A glutamate sat midway along a loop of the target, an iron-sulfur cluster assembly protein from Chitinophaga, in a site that also took in strands rich in nonpolar side chains. A nanobody lay across both loop and strands.

Target sequence: MATTFTAPLQLTDNAAAVVKQLLQGDVEAPYLRIGVKGGGCSGMGYMLGFDALREDDDLFEIAGIPVIIKKAHGMYLVGLEVDYQDQDDVRGFVFRKPE

Starting nanobody: EVQLVESGGGVVQPGGSLRLSCAASGFAIRDNRMYWYRQAAGIERELIASISHRGIKKYVKSVKGRFTISRDNSENTMYLQMNSLRAEDTGLYYCAKKVKYLDSGPGPKPKTTAYWGQGTLVTVSS

Backbone model:
């Protein structure tokens, strides 16, 4: 695994714990991909998934997790916080960016 | 860019054998669960075999014992060895890789993105 100097985003302890638990299971690939999508009618969104390292990725270690980010997405992720919420009718990863 | 290219299809008699290849580019095949699917005319694509990034192989009942999935990480290629072929094995064979994504917003909304090759035709006939 390769690590670069400064990761553009952070994972909360809750998010990191959930990702680590998922990685113990039957995932598609051993890296957490975090990126951006859209820019159409709904605007830009964030996404995560498990994927293989590609030539156009940077690899980071964030909260003990190998995270891959497409080089072209990096600037859009600066300052992003990835959290995990488990509330009554809402469970899942939440993406926050300081304003 | 992720690309998958299948090859090795052809015409074979019942009981015969074929070996399919899936050449991958844009990612290391060892890092990803890989899938073989097939599609007979008028039928949805059917999962037939998979191999996890850890090397765990799974098969559907109709091919278990006859087909063997494997990969060669140095050639970045996955294979499907098909033995004891039957007429019902006729179809277009695809390799695939998948990524499961969650979009931003309240609550997780799982979405699977699949990357497919163009397929290789297998015809089993006398």
């Amino acid at each position: 695994m390769a690590t670069t100097f400064t990761a553009p985003l952070q994972l909360t302890d809750n998010a990191a714990a959930v990702v680590k638990q998922l990685l113990q299971g039957d995932v598609e690939a051993p890296y957490l991909r975090i990126g951006v999508k859209g820019g159409g009618c709904s605007g830009m969104g964030y996404m995560l998934g498990f994927d293989a390292l590609r030539e156009d990725d940077d690899l980071f270690e964030i909260a003990g997790i190998p995270v891959i980010i497409k080089k072209a997405h990096g600037m859009y992720l600066v300052g992003l916080e990835v959290d995990y919420q488990d509330q009554d009718d809402v469970r899942g990863f939440v993406f926050r960016k300081p304003e | 860019e992720v690309q998958l290219v299948e090859s090795g299809g052809g015409v074979v008699q019942p009981g015969g054998s074929l070996r399919l290849s899936c050449a991958a580019s844009g990612f290391a095949i060892r890092d990803n669960r890989m899938y073989w699917y097939r599609q007979a005319a008028g039928i949805e694509r059917e999962l037939i075999a998979s191999i996890s990034h850890r090397g765990i192989k799974k098969y559907v009942k109709s091919v278990k014992g006859r087909f063997t999935i494997s990969r060669d990480n140095s050639e970045n290629t996955m294979y499907l060895q098909m033995n004891s072929l039957r007429a019902e094995d006729t179809g277009l064979y695809y390799c695939a890789k998948k990524v499961k994504y969650l979009d931003s917003g309240p609550g997780p909304k799982p979405k699977t993105t699949a990357y497919w090759g163009q397929g290789t035709l297998v015809t089993v006939s006398s």

Nothing was tested at the bench; all structures and effects on binding were computed. Numbering is sequential along each chain and follows no antibody scheme.

At the start, the nanobody's CDR1 and CDR2 met the loop around that glutamate, Glu28, while CDR3 reached the strands bearing target Leu48 and Phe93. Each candidate was made from, and compared with, the incumbent, the best design up to that point.

## Candidate 1: Y35N

With Y35N in CDR1, the nanobody was expected to bind about as well as before. Tyr35 had packed against and hydrogen-bonded to target Glu28, whereas asparagine made no lasting contact. A new salt bridge from binder Arg33 to that glutamate may have compensated. The incumbent stayed.

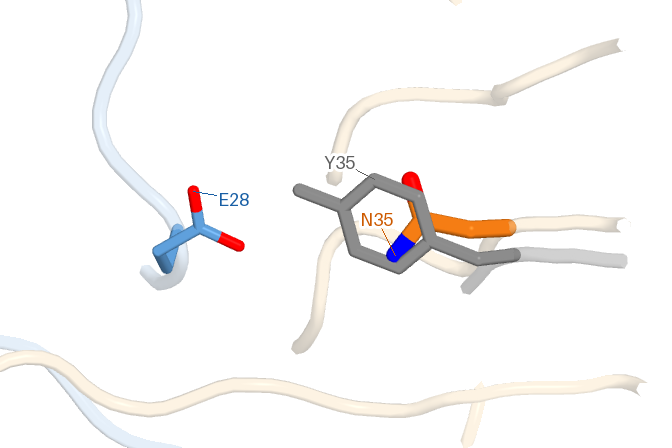
Y35N beside target Glu28, with the old side chain gray, the new one orange and the target blue. Dashes in these pictures mark polar contacts in a single prediction; the description keeps to bonds found in a majority of the models.

## Candidate 2: N32R

The CDR1 swap N32R was expected to give a far weaker binder and was dropped. Asn32 had hydrogen-bonded to the backbone of target Ala52. With arginine, no reliable binding arrangement emerged, perhaps because the long, charged chain fitted poorly.

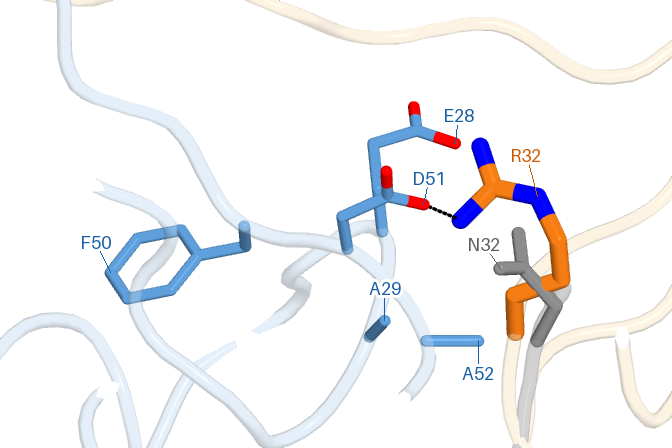
N32R among target Glu28, Phe50, Asp51 and Ala52.

## Candidate 3: N32L and L102D

Pairing N32L in CDR1 with L102D in CDR3 also made a much weaker predicted binder, and neither swap was kept. The nanobody could not be placed with confidence. Leucine lacked the amide of Asn32, and aspartate put a charge where Leu102 had touched target Leu48 and Phe93. Either could have been responsible.

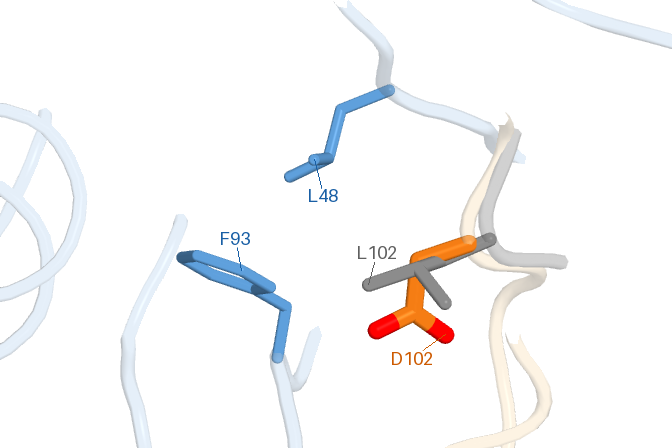
L102D beside target Leu48 and Phe93.

## Candidate 4: H53F and S104V

A candidate carrying H53F in CDR2 and S104V in CDR3 was expected to be a stronger binder and became the incumbent. Phe53 kept histidine's contacts with target Val27, Ala29 and Pro30 and added Glu28. Val104 gave up serine's hydrogen bond to the backbone of target Tyr46 but stayed against Phe95. Better nonpolar packing at either position was a plausible cause.

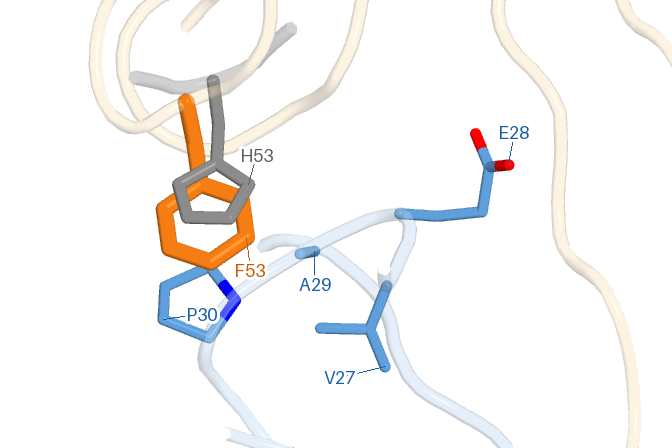
H53F against target Val27, Glu28, Ala29 and Pro30.

## Candidate 5: F53W

Enlarging the CDR2 ring with F53W left predicted binding about level. Tryptophan gained a hydrogen bond to the backbone of target Val27 and lost the packing against Glu28, apparently an even trade. Phe53 remained.

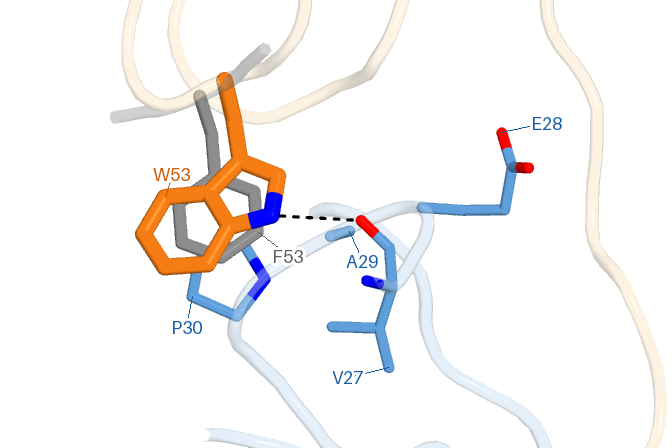
F53W beside the target loop from Val27 to Pro30.

## Candidate 6: F53I and D103V

Together, F53I in CDR2 and D103V in CDR3 were expected to yield a far weaker binder and were discarded. Phe53 had covered the target loop, and Asp103 had shared a backbone hydrogen bond with target Phe93. No trustworthy complex emerged, so contacts could not apportion the loss.

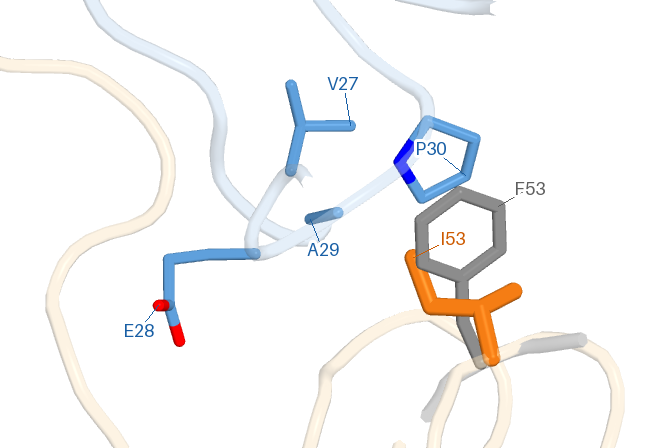
F53I laid onto the incumbent's pose, beside target Val27 to Pro30.

## Candidate 7: K100L

K100L in CDR3 produced a weaker predicted binder, so lysine stayed. Lys100 had only grazed target Glu28, Gly49 and Phe50. Leucine gained a backbone hydrogen bond to Phe50, but binder Leu102 lost target Leu22 and binder Asp103 lost its bond to Phe93, suggesting that the neighbouring stretch of CDR3 had shifted.

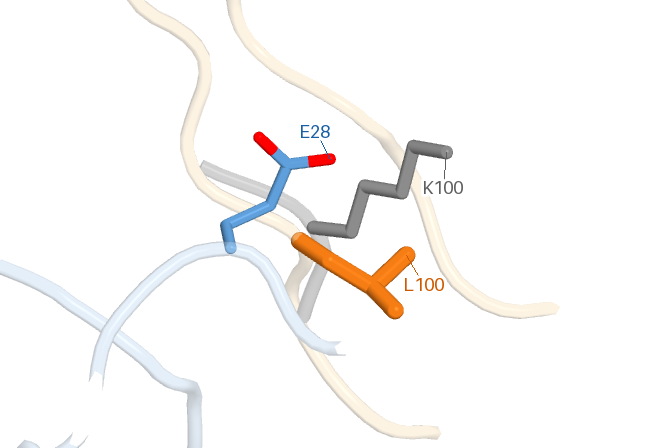
K100L near target Glu28.

## Candidate 8: N32K and V104F

With N32K in CDR1 and V104F in CDR3, the design was expected to be a weaker binder and was set aside. Lys32 traded the hydrogen bond to target Ala52 for packing there and on Glu28, with which it also formed a salt bridge. Phe104 reached target Phe93 as well as Phe95. Binder Asp103, however, lost its backbone bond to Phe93, so the added contacts may have come at the expense of fit.

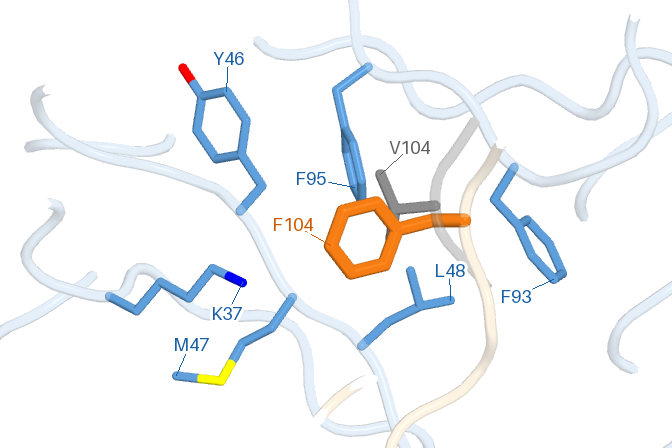
V104F among target Tyr46, Leu48, Phe93 and Phe95.

## Candidate 9: D31G

The single CDR1 swap D31G was expected to make a much weaker binder. Asp31 had rested against target Tyr31 and Ala52, while glycine only skimmed the surface. Lost packing and a more flexible backbone probably outweighed the new packing of binder Asn32 against Ala52. Aspartate was retained.

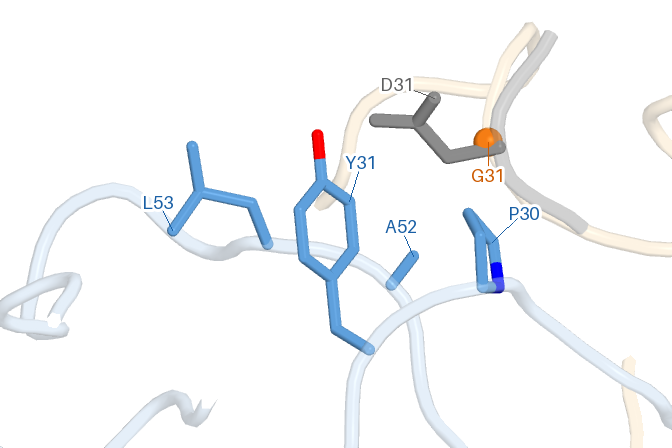
D31G near target Pro30, Tyr31, Ala52 and Leu53.

## Candidate 10: N32A and D103P

Combining N32A in CDR1 with D103P in CDR3 gave a stronger predicted binder and a new incumbent. Ala32 lost the hydrogen bond to target Ala52 and made only glancing contact, while Pro103 preserved the backbone bond to target Phe93. These contacts did not explain the gain. Proline may have stiffened CDR3 in a suitable shape, but neither swap was tried alone.

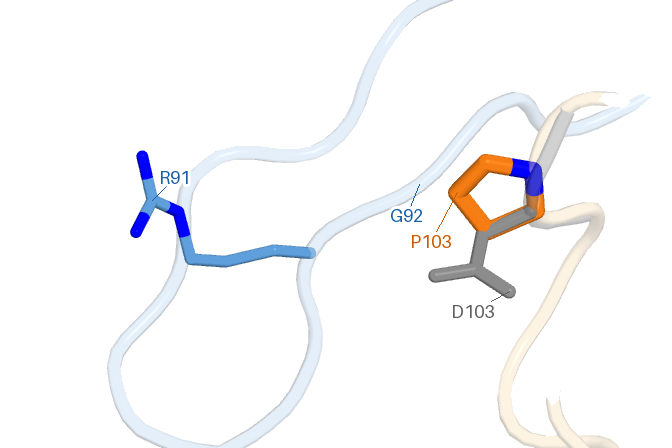
D103P near target Arg91 and Gly92.

## Candidate 11: R54H and V104F

R54H in CDR2, joined by V104F in CDR3, was expected to leave a far weaker binder, and the incumbent stood. Binder Arg54 had hydrogen-bonded to the backbone of target Leu23 and Gly25, at the end of a helix; the shorter histidine held no steady contact. Phe104 again added target Phe93, but binder Lys100 lost the packing and salt bridge it had by then formed with Glu28. Both swaps may have contributed.

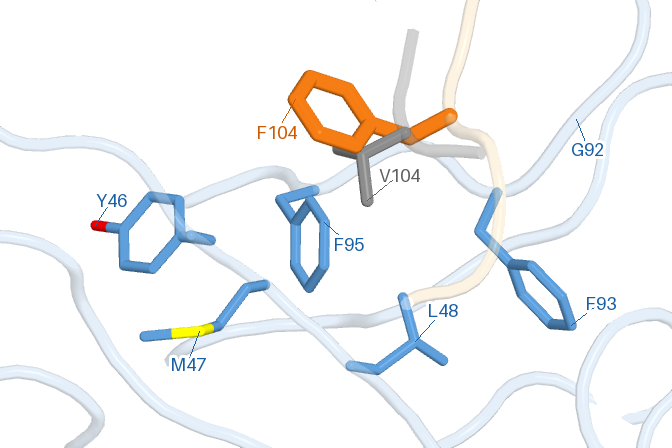
V104F beside target Leu48, Gly92, Phe93 and Phe95.

## Candidate 12: F27Y and R33M

Two CDR1 swaps, F27Y and R33M, made little difference to predicted binding and were not adopted. Tyr27 touched target Ala52 as phenylalanine had. Met33 lost arginine's salt bridge to target Asp26 but kept the packing and backbone hydrogen bond with Glu28, hinting that the bridge was dispensable.

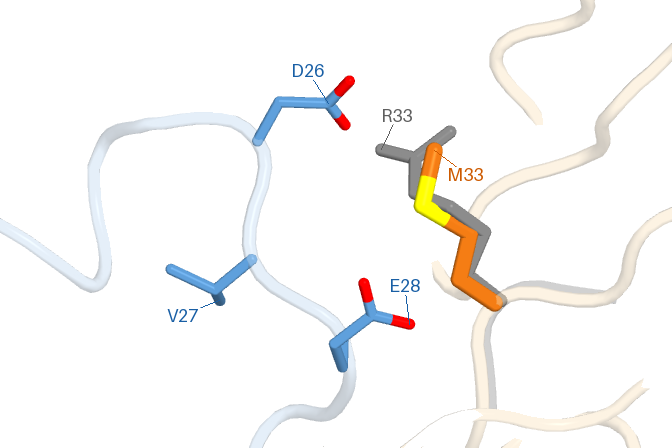
R33M beside target Asp26, Val27 and Glu28.

## Candidate 13: L102W and Y115Q

The CDR3 pair L102W and Y115Q was expected to give a much weaker binder and went no further. Leu102 had nestled among target Leu22, Leu48, Phe50 and Phe93. Tryptophan, possibly too bulky, touched only Leu48 and Gly49, and Gln115 lost tyrosine's hydrogen bond to target Arg54. Binder Val104 gained target Tyr46, but Lys100 and Pro103 lost their links to target Glu28 and Phe93, respectively.

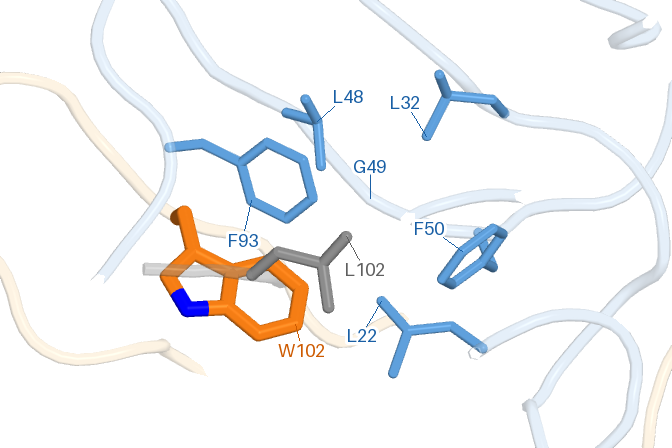
L102W among target Leu22, Leu48, Phe50 and Phe93.

## Candidate 14: Y101W

After Y101W in CDR3, the nanobody was expected to be a stronger binder, and it took over as incumbent. Tyrosine had packed against target Met47 alone; tryptophan spread over target Arg33, Met47, Leu48 and Gly49, its broader ring probably covering the strands better. Binder Leu102 also gained Gly49, and the binder's own Arg33 formed a salt bridge with target Glu28.

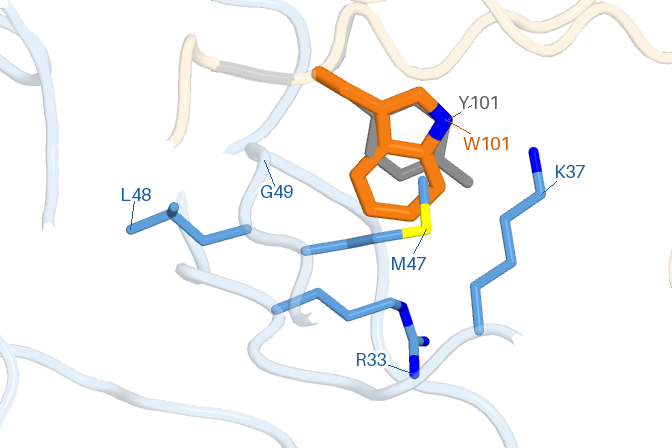
Y101W beside target Arg33, Met47, Leu48 and Gly49.

## Candidate 15: L102T and P106W

Introducing L102T and P106W into CDR3 made a far weaker predicted binder, which was not kept. The small, polar Thr102 held the backbone bond to target Leu48 but lost all of leucine's packing, and binder Pro103 lost its bond to Phe93. Trp106 reached target Val90 where proline had had no stable partner, and binder Val104 gained Tyr46. Binder Lys111 also approached target Lys37, a possible repulsion.

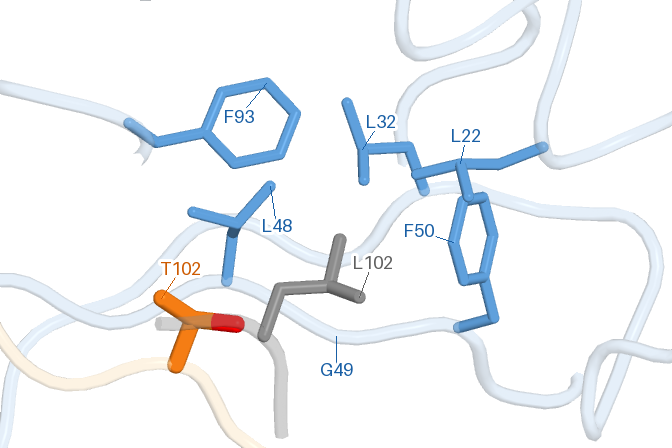
L102T among target Leu22, Leu48, Phe50 and Phe93.

## Candidate 16: L102V

On its own, L102V in CDR3 was expected to give a weaker binder, so leucine stayed. Valine kept the backbone bond to target Leu48 and packed against Leu48 and Phe93, but no longer against Leu22, Gly49 or Phe50. Binder Pro103 again lost its backbone bond. This nonpolar patch seemed to need leucine's extra reach.

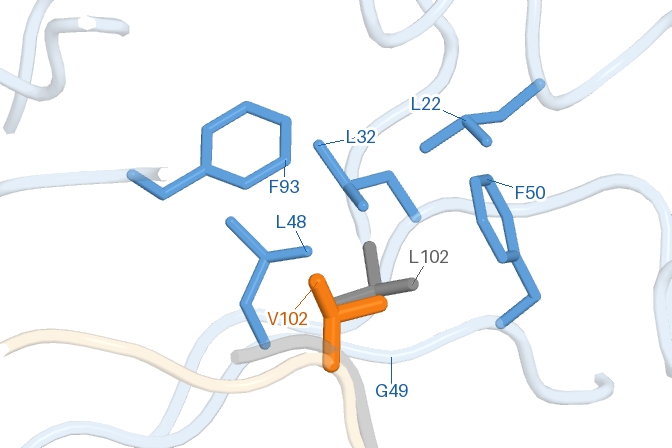
L102V among target Leu22, Leu48, Gly49, Phe50 and Phe93.

## Candidate 17: A28W and F53I

With A28W in CDR1 and F53I in CDR2, the expectation was a binder of similar strength, and the incumbent remained. Trp28, like alanine, only brushed target Ala52 and Leu53. Ile53 kept target Ala29 and Pro30 but lost Val27 and Glu28, while binder Asp31 moved from target Tyr31 and Ala52 to Pro30. In this setting, an aromatic ring at position 53 appeared optional.

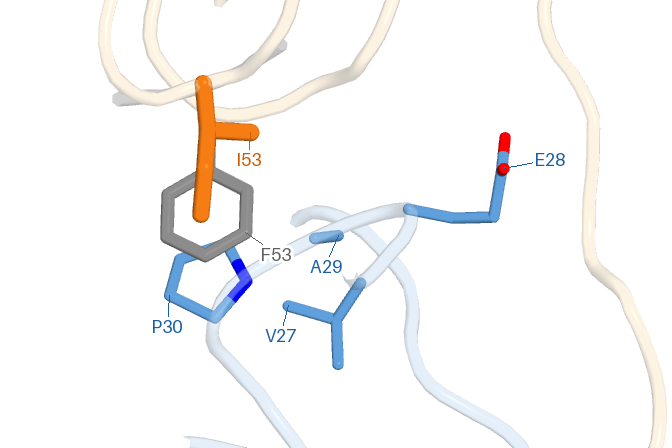
F53I beside target Val27, Glu28, Ala29 and Pro30.

## The final design

Candidate 14 was the best overall. It carried N32A, H53F, Y101W, D103P and S104V and was expected to be a far stronger binder than the starting nanobody, with a confidently modelled interface.

Final sequence: EVQLVESGGGVVQPGGSLRLSCAASGFAIRDARMYWYRQAAGIERELIASISFRGIKKYVKSVKGRFTISRDNSENTMYLQMNSLRAEDTGLYYCAKKVKWLPVGPGPKPKTTAYWGQGTLVTVSS

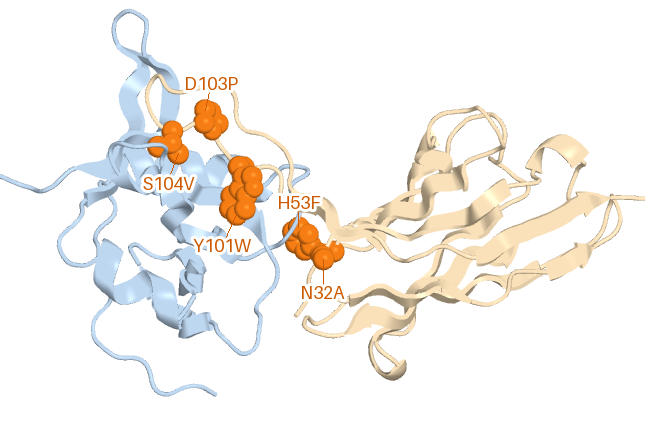
The final complex, with the target pale blue, the binder pale orange and side chains that differ from the start as orange spheres.

## What the target wanted

Along the target's strands, the predictions favored a nonpolar CDR3 secured by backbone hydrogen bonds to target Leu48 and Phe93. The clearest preferences were a broad tryptophan at binder position 101 and leucine at 102. Pro103 and Val104 suited this segment too, though each arrived with a second swap.

Around the target's acidic loop, the favored binder had Lys100 paired with Glu28, Arg54 reaching the backbone at the helix end, and a nonpolar residue at 53. Its Asp31 packed against target Tyr31 and Ala52, with a small residue next to it at 32. Binder positions 27, 28, 33 and 35 tolerated the swaps tried.

The predictions argued against glycine at 31, arginine at 32, leucine at 100 and shortening Leu102. Polar or bulky residues at 102, histidine at 54 and phenylalanine at 104 also fared poorly, though only paired swaps tested them. Every candidate seen to lose the backbone bond between position 103 and target Phe93 was expected to be a weaker binder, whatever contacts it gained.